A methionine at the very start of the chain, where the backbone is open to hydrogen bonding, marks one edge of the binding site on this DUF4258 domain-containing protein from Pseudomonadota. The binder is a nanobody, numbered sequentially along its chain rather than by an antibody scheme. All structures and binding effects described here come from computational prediction, not from experiment.

Target sequence: MIRYDTHAEFQIVRRGIPLAWVEETLASPDETEVKDSKRSFLKCYTERGKMLRVVVRESDPRYVITAYFDRRKPCA

Starting nanobody: QVQLVESGGGLVQPGGSLRLSCAASGFNIKYAFMYWVRQAPGKGPEWLSHMIGGGAYTKYTDSVKGRFTISRDNAKNTLYLQMNSLKPDDTAVYYCVAEKFTRSGVEYWGQGTQVTVSS

In silico complex, binder last:
């Protein structure tokens, strides 16, 4: 089961990000990145024209730290 | 009904290779955390490898890193473990384990497949 840090789930929902998109991004990302013991999964959402970034713990990807649309990463 | 069925175990000489399969039904492995676990006689379970079933994340324990490769075929809903450079210490029952993204507190286990590495 995907775990959300308490602040993470609240912030994701407040940003208008469907939790189903978090699940799809983990399942089928377009890009992944590793930095500072964190792993990001990125997926293009055409509706927003931007990449959704889902950030998890590198040691345990069941724990979602945050998710947001990354303005620096437009969809191709 | 969730089901995991392992296959591909058997007897192999040291230095040999085997490929284990885990056929899943009742769920899509793409939306699950998938694991290979082994249990040798008289020992506790050892969690060897795990993957997000869509393939974007893999991790291995040190004892198998570089020798074993976890993979999947999402179209066949099947997880694999390629085992190379096998040693007698790899002798165990090997289990496929799944934890679905949305199902709290439930791990699904296959029946296991025996791997024996011996001269």
């Amino acid at each position: 089961m995907i775990r959300y840090d308490t602040h993470a789930e609240f912030q994701i929902v407040r940003r208008g990000i469907p939790l189903a998109w978090v699940e799809e991004t983990l399942a089928s990302p377009d890009e992944t990145e590793v930095k500072d013991s964190k792993r990001s999964f990125l997926k293009c959402y055409t509706e927003r024209g931007k990449m959704l970034r889902v950030v998890v713990r590198e040691s345990d990807p069941r724990y979602v730290i945050t998710a947001y649309f990354d303005r620096r990463k437009p969809c191709a | 009904q969730v089901q995991l069925v392992e296959s591909g175990g058997g007897l192999v000489q040291p230095g040999g290779s085997l490929r284990l399969s885990c056929a899943a039904s009742g769920f899509n492995i793409k939306y699950a955390f998938m694991y290979w676990v082994r249990q040798a006689p008289g020992k506790g379970p050892e969690w060897l490898s795990h993957m997000i079933g869509g393939g974007a994340y893999t991790k291995y324990t040190d004892s198998v890193k570089g020798r074993f490769t976890i993979s999947r075929d999402n179209a066949k809903n099947t997880l694999y473990l390629q085992m190379n450079s096998l040693k007698p210490d790899d002798t165990a029952v090997y289990y496929c384990v799944a934890e679905k993204f949305t199902r709290s507190g439930v791990e699904y286990w296959g029946q296991g497949t025996q791997v024996t590495v011996s001269s």

Each candidate makes one or more substitutions in the running best, initially this nanobody, and is compared with it.

## Candidate 1: positions 31 and 56

Tyr31 to Arg in CDR1 is paired with Ala56 to Tyr in CDR2. The original tyrosine rests on target Ala27, and the alanine on target Pro29 and Phe41. The pair ranks far worse. No reliable binding pose emerges, so neither the added charge nor the added bulk can be singled out.

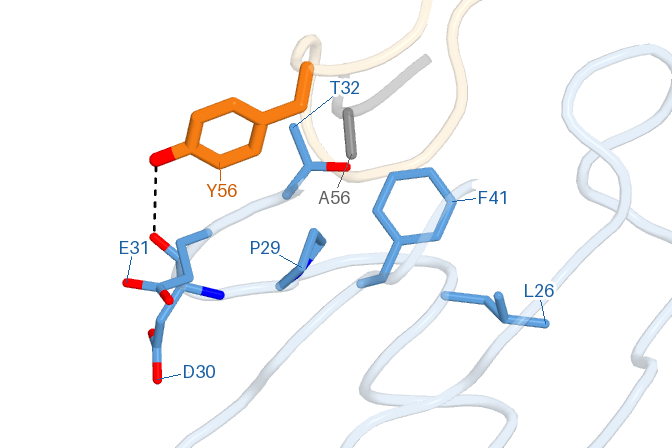
Ala56 to Tyr near target Pro29 and Phe41, with the old side chain gray, the new one orange and target residues blue. The close-ups each come from a single predicted structure, whose polar contacts are dashed; only those that persist from model to model count as bonds in the text.

## Candidate 2: positions 54 and 100

Gly54 to Arg alters a CDR2 residue that grazes target Ala27, while Lys100 to Arg alters a CDR3 residue that hydrogen-bonds, backbone to backbone, with target Met1. The predicted loss is large, and the complex becomes uncertain. Replacing glycine may crowd or strain the loop, although either substitution could be responsible.

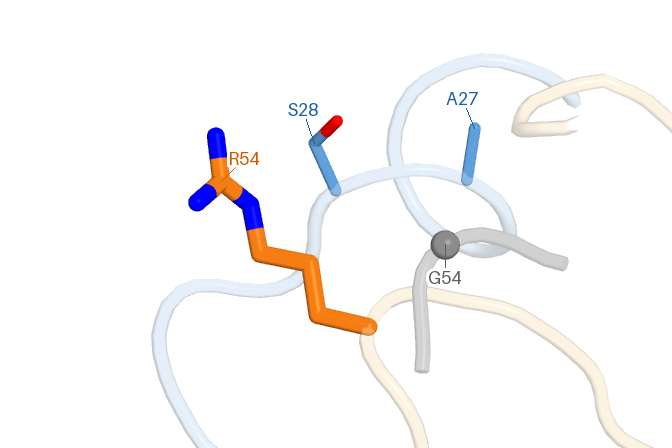
Gly54 to Arg beside target Ala27 and Ser28.

## Candidate 3: position 57

Tyr57 to His replaces a CDR2 ring that lies against target Arg39, Phe41 and Pro61 and hydrogen-bonds to the backbone of Glu58. This is predicted to be very harmful, leaving no dependable pose. Histidine is probably too short and polar to both cover this patch and reach that backbone.

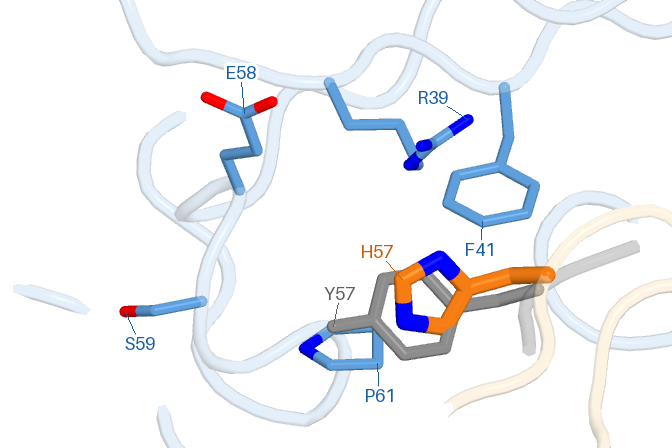
Tyr57 to His among target Arg39, Phe41, Glu58 and Pro61.

## Candidate 4: positions 30 and 57

Lys30 to Arg accompanies Tyr57 to Trp. The CDR1 lysine touches target Ala27 and hydrogen-bonds to Ser28, and the tyrosine covers the patch just described. The candidate ranks worse. Arg30 preserves the lysine's contacts, while Trp57 keeps the tyrosine's except for target Phe41. The larger ring may fit less well, but its effect is not isolated here.

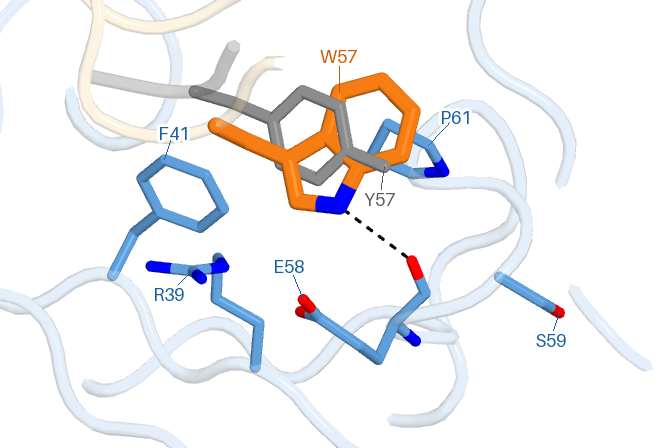
Tyr57 to Trp near target Arg39, Phe41, Glu58 and Pro61.

## Candidate 5: positions 31 and 101

Tyr31 to Asp removes the ring over target Ala27. Phe101 to Tyr adds a hydroxyl to a CDR3 residue that nestles against target Ile2, Glu23 and Leu26 and pairs with the Ile2 backbone. Together they are predicted to diminish binding sharply, with no trustworthy pose. Burying the hydroxyl could be costly, as could placing aspartate near an acidic target helix.

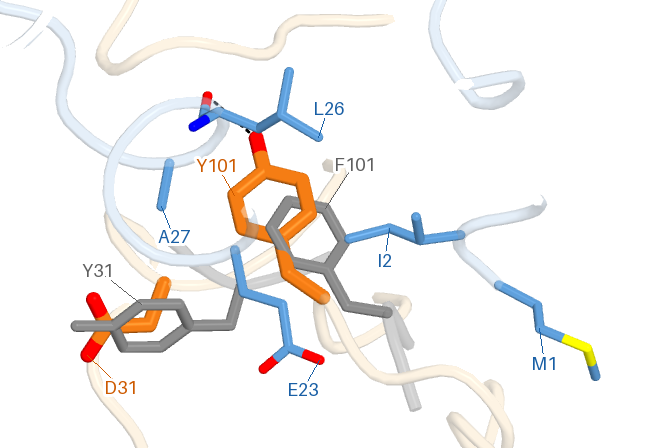
Phe101 to Tyr and Tyr31 to Asp, with target Ile2, Glu23, Leu26 and Ala27.

## Candidate 6: position 57

Tyr57 to Arg puts a flexible, charged chain in place of the ring on target Arg39, Phe41 and Pro61. It ranks far worse and cannot be placed with confidence. Lost ring packing and repulsion from target Arg39 are both plausible causes.

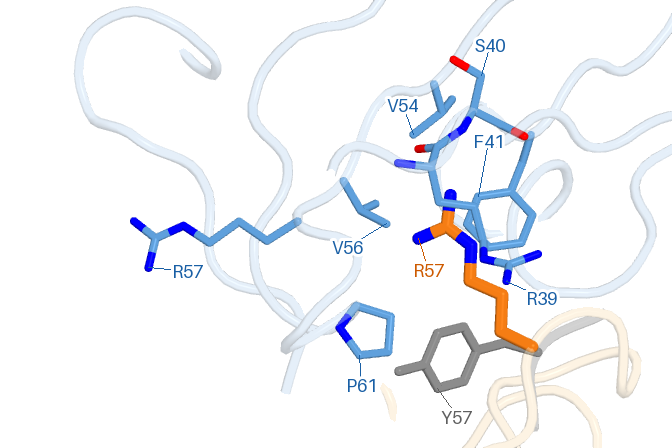
Tyr57 to Arg, laid onto the earlier design's pose, near target Arg39, Phe41 and Pro61.

## Candidate 7: positions 56 and 104

Ala56 to Phe enlarges the residue on target Pro29 and Phe41, and Ser104 to Asp changes a CDR3 residue touching target Met1. The pair is predicted to be harmless but no better, and is not kept. Phe56 spreads over target Pro29, Asp30, Glu31 and Thr32 and gains a backbone hydrogen bond to Arg39, whereas Asp104 makes no lasting contact. Gains and losses may cancel.

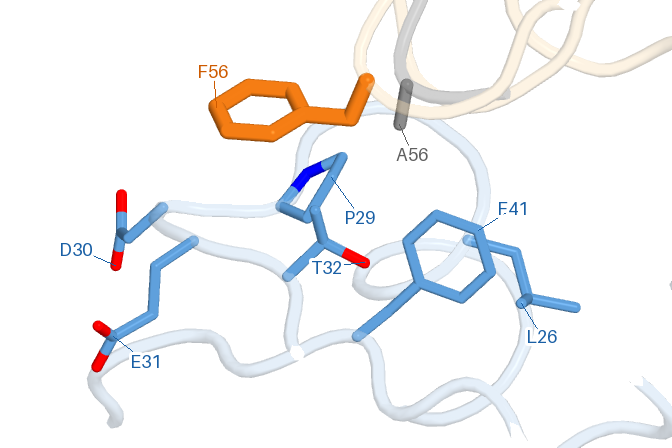
Ala56 to Phe alongside target Pro29 through Thr32 and Phe41.

## Candidate 8: position 33

Phe33 to Leu changes the CDR1 ring that meets target Ile2, Pro61 and Arg62. A large predicted loss follows, with no convincing pose. Leucine is also hydrophobic, which suggests that the ring's size and flat shape matter.

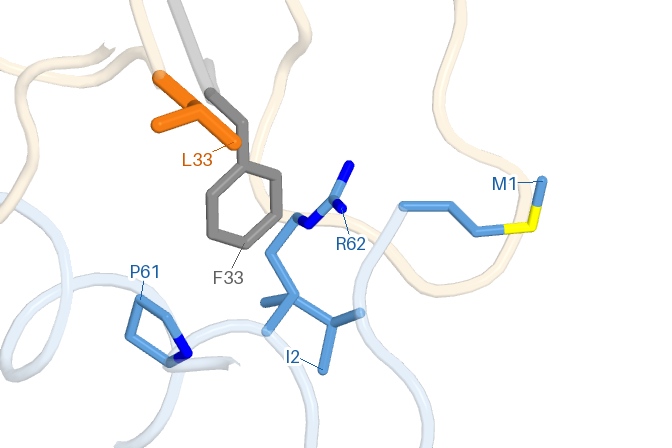
Phe33 to Leu facing target Ile2, Pro61 and Arg62.

## Candidate 9: positions 33 and 59

Phe33 to His puts a polar ring at that same spot, and Lys59 to Ser shortens a CDR2 residue that only brushes target Ser59. The candidate ranks far worse, its placement unresolved. The leucine result points toward the loss of Phe33, though the serine may contribute.

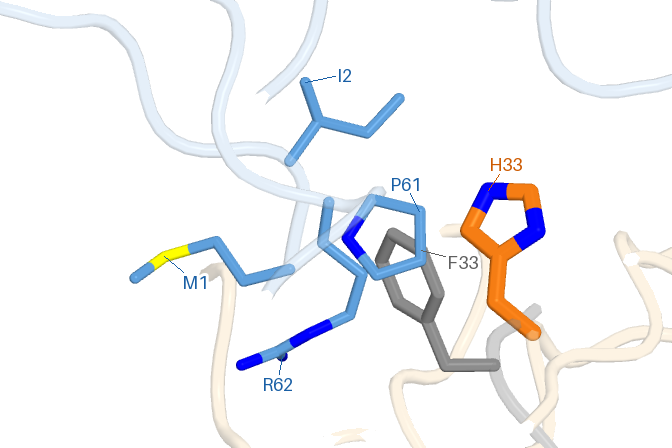
Phe33 to His near target Ile2, Pro61 and Arg62.

## Candidate 10: positions 52 and 56

Ile52 to Val trims a CDR2 side chain resting on target Leu26 and Phe41, while Ala56 to Phe enlarges its neighbor on target Pro29 and Phe41. The combination is predicted to boost binding and becomes the running best.

Val52 now touches target Pro61, and Phe56 covers target Pro29 through Thr32. As in candidate 7, binder Gly53 gains a backbone hydrogen bond with target Leu26. Binder Lys30 loses its contacts. The smaller valine may make room for the ring, but neither substitution is tested alone.

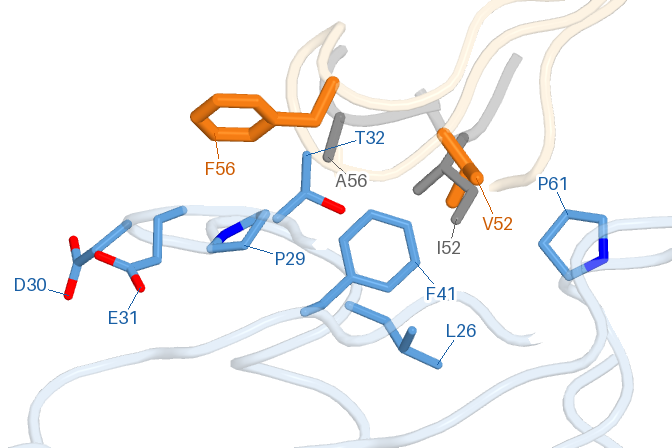
Ala56 to Phe and Ile52 to Val, with target Leu26, Pro29 through Thr32, Phe41 and Pro61.

## Candidate 11: position 106

Val106 to Gly removes a CDR3 side chain with no persistent target contact. It is predicted to be helpful and is carried forward. Gly106 also stays off the target, but binder Phe101 regains the contact with target Glu23 that it lost in candidate 10, while binder Ser104 leaves target Met1. Glycine may let the loop settle differently; the contacts alone do not explain the gain.

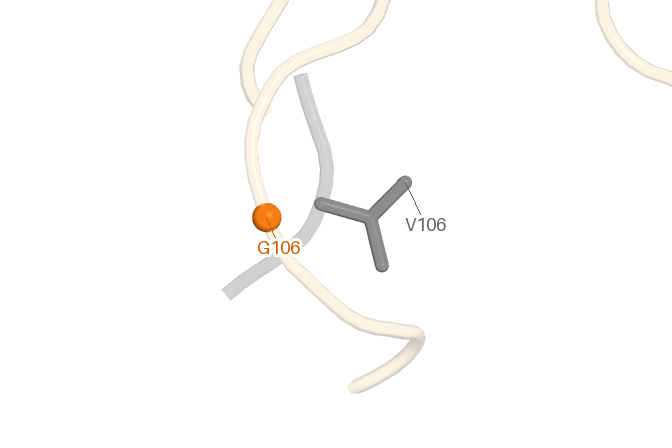
Val106 to Gly, with no target residue close enough to draw.

## Candidate 12: positions 31, 101 and 103

Tyr31 to Val, Phe101 to Leu and Arg103 to Leu are made together. At this stage Tyr31 touches target Glu24 and Ala27, hydrogen-bonding to the former, Phe101 lies on target Ile2, Glu23, Leu26 and Ala27, and Arg103 meets target Met1. The set ranks far worse and yields no credible pose. Removing both rings probably strips packing from the target helix, though individual effects are unknown.

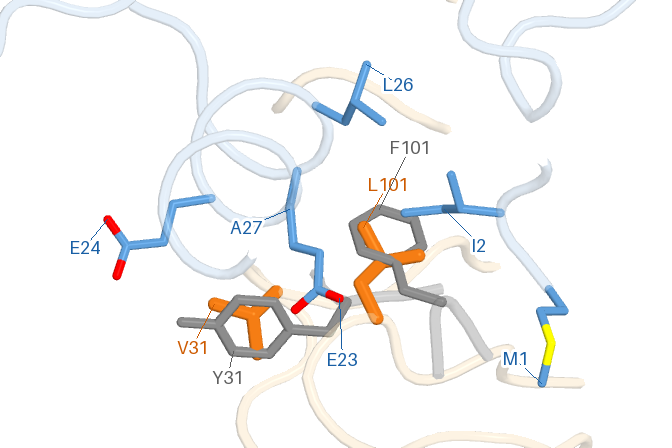
Phe101 to Leu and Tyr31 to Val, with target Ile2, Glu23, Glu24, Leu26 and Ala27.

## Candidate 13: positions 35, 100 and 103

Tyr35 to Trp enlarges a CDR1 residue that scarcely reaches target Arg62. Lys100 to Gln and Arg103 to Lys alter residues that contact target Met1, the former through its backbone. The result is a predicted gain, and all three enter the running best.

Trp35 now lies against target Arg62, and binder His50 reaches target Pro61. Gln100 retains the backbone bond, Lys103 only skims Met1, and binder Tyr31 lets go of target Glu24. A broad ring suits arginine, and less positive charge may suit this basic corner, but the credit cannot be divided.

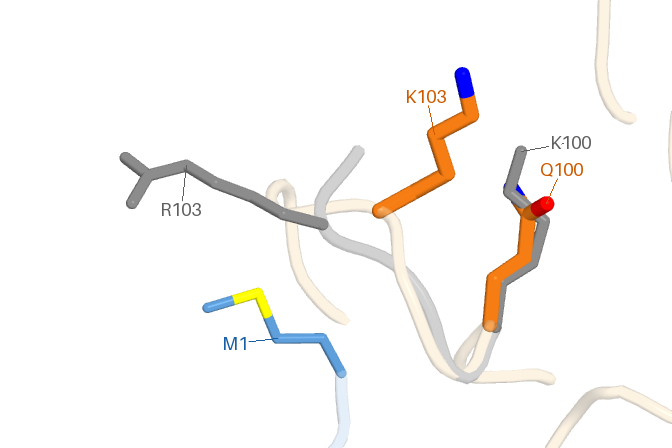
Lys100 to Gln and Arg103 to Lys near target Met1.

## Candidate 14: position 101

Phe101 to Lys introduces a charge where the ring meets target Ile2, Glu23, Leu26 and Ala27. This is predicted to be severely harmful, and no pose is well supported. Pairing with target Glu23, if it occurs, apparently cannot replace the hydrophobic packing.

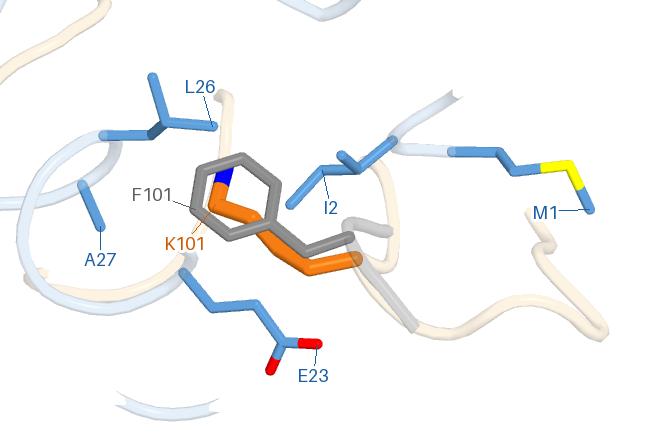
Phe101 to Lys among target Ile2, Glu23, Leu26 and Ala27.

## Candidate 15: positions 52, 56 and 100

Val52 to Trp, Phe56 to Leu and Gln100 to Tyr are combined. The valine touches target Pro61, the phenylalanine spans target Pro29 through Thr32 and Phe41, and the glutamine bonds to the target Met1 backbone. The candidate ranks far worse, with an uncertain pose. Tryptophan may overfill its space and leucine may cover too little, but the causes are entangled.

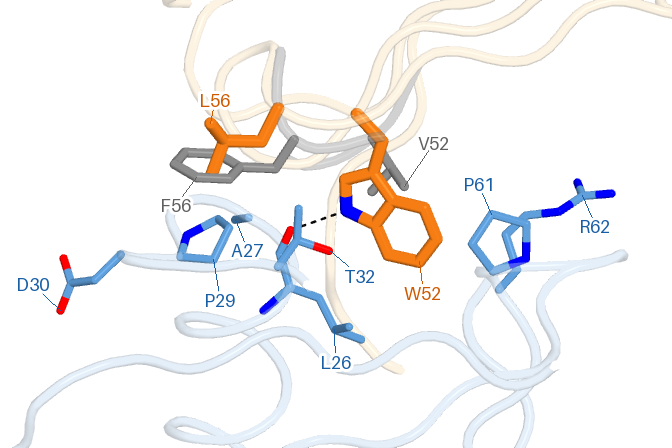
Phe56 to Leu and Val52 to Trp near target Leu26, Pro29, Thr32 and Pro61.

## Candidate 16: position 57

Tyr57 to Trp is now made alone, replacing the ring on target Arg39, Phe41 and Pro61 that bonds to the Glu58 backbone. The predicted loss is large. Trp57 nevertheless keeps these contacts and adds a hydrogen bond to target Glu58. Binder Lys59 loses its salt bridge to Glu58, but also moves away from the like charge of target Arg39. These mixed changes do not account for so large a drop.

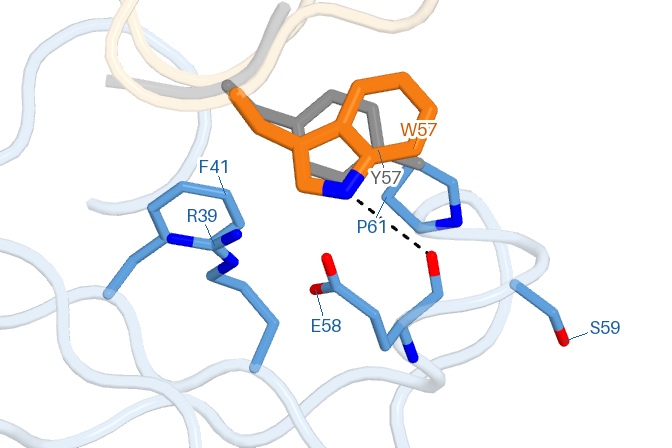
Tyr57 to Trp beside target Arg39, Phe41, Glu58 and Pro61.

## What the target favors

The best design is candidate 13, which carries Tyr35 to Trp, Ile52 to Val, Ala56 to Phe, Lys100 to Gln, Arg103 to Lys and Val106 to Gly. It ranks far better than the start, and its interface is predicted with confidence.

Final nanobody: QVQLVESGGGLVQPGGSLRLSCAASGFNIKYAFMWWVRQAPGKGPEWLSHMVGGGFYTKYTDSVKGRFTISRDNAKNTLYLQMNSLKPDDTAVYYCVAEQFTKSGGEYWGQGTQVTVSS

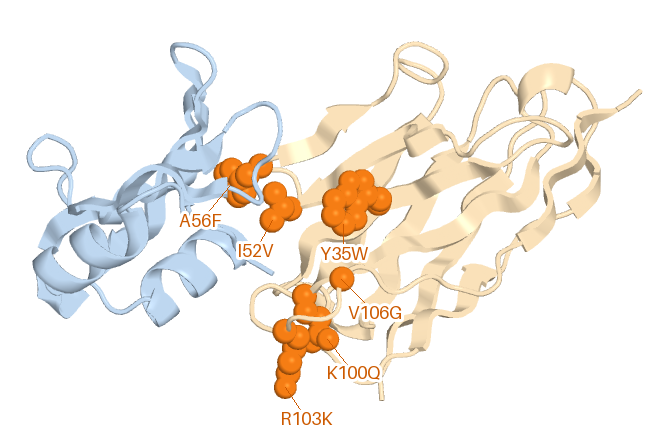
The whole final complex, with the target pale blue, the binder pale orange and side chains that differ from the start as orange spheres.

The predictions favor an interface built on particular aromatic side chains. Binder Phe33 covers target Ile2, Pro61 and Arg62; Tyr57 covers target Arg39, Phe41 and Pro61 while bonding to the Glu58 backbone; and Phe101 joins target Ile2 to the helix around Leu26. With less certainty, because they arrive in combinations, the predictions also favor a compact Val52 beside Phe56, Trp35 against target Arg62, and a neutral Gln100. Glycine is preferred to valine at binder position 106, away from the target.

Polar contacts complete the modelled interface. Binder Glu99 forms salt bridges with target Arg3 and Arg62, and the backbones of binder Gln100, Phe101 and Gly53 pair with target Met1, Ile2 and Leu26, respectively.

The predictions disfavor leucine at binder position 33, lysine at 101, and histidine, arginine or tryptophan at 57. Every candidate that replaces Tyr31 also fares poorly, though never with that substitution alone. At the central rings, matching size and shape appears to matter more than adding charge or hydrogen bonds.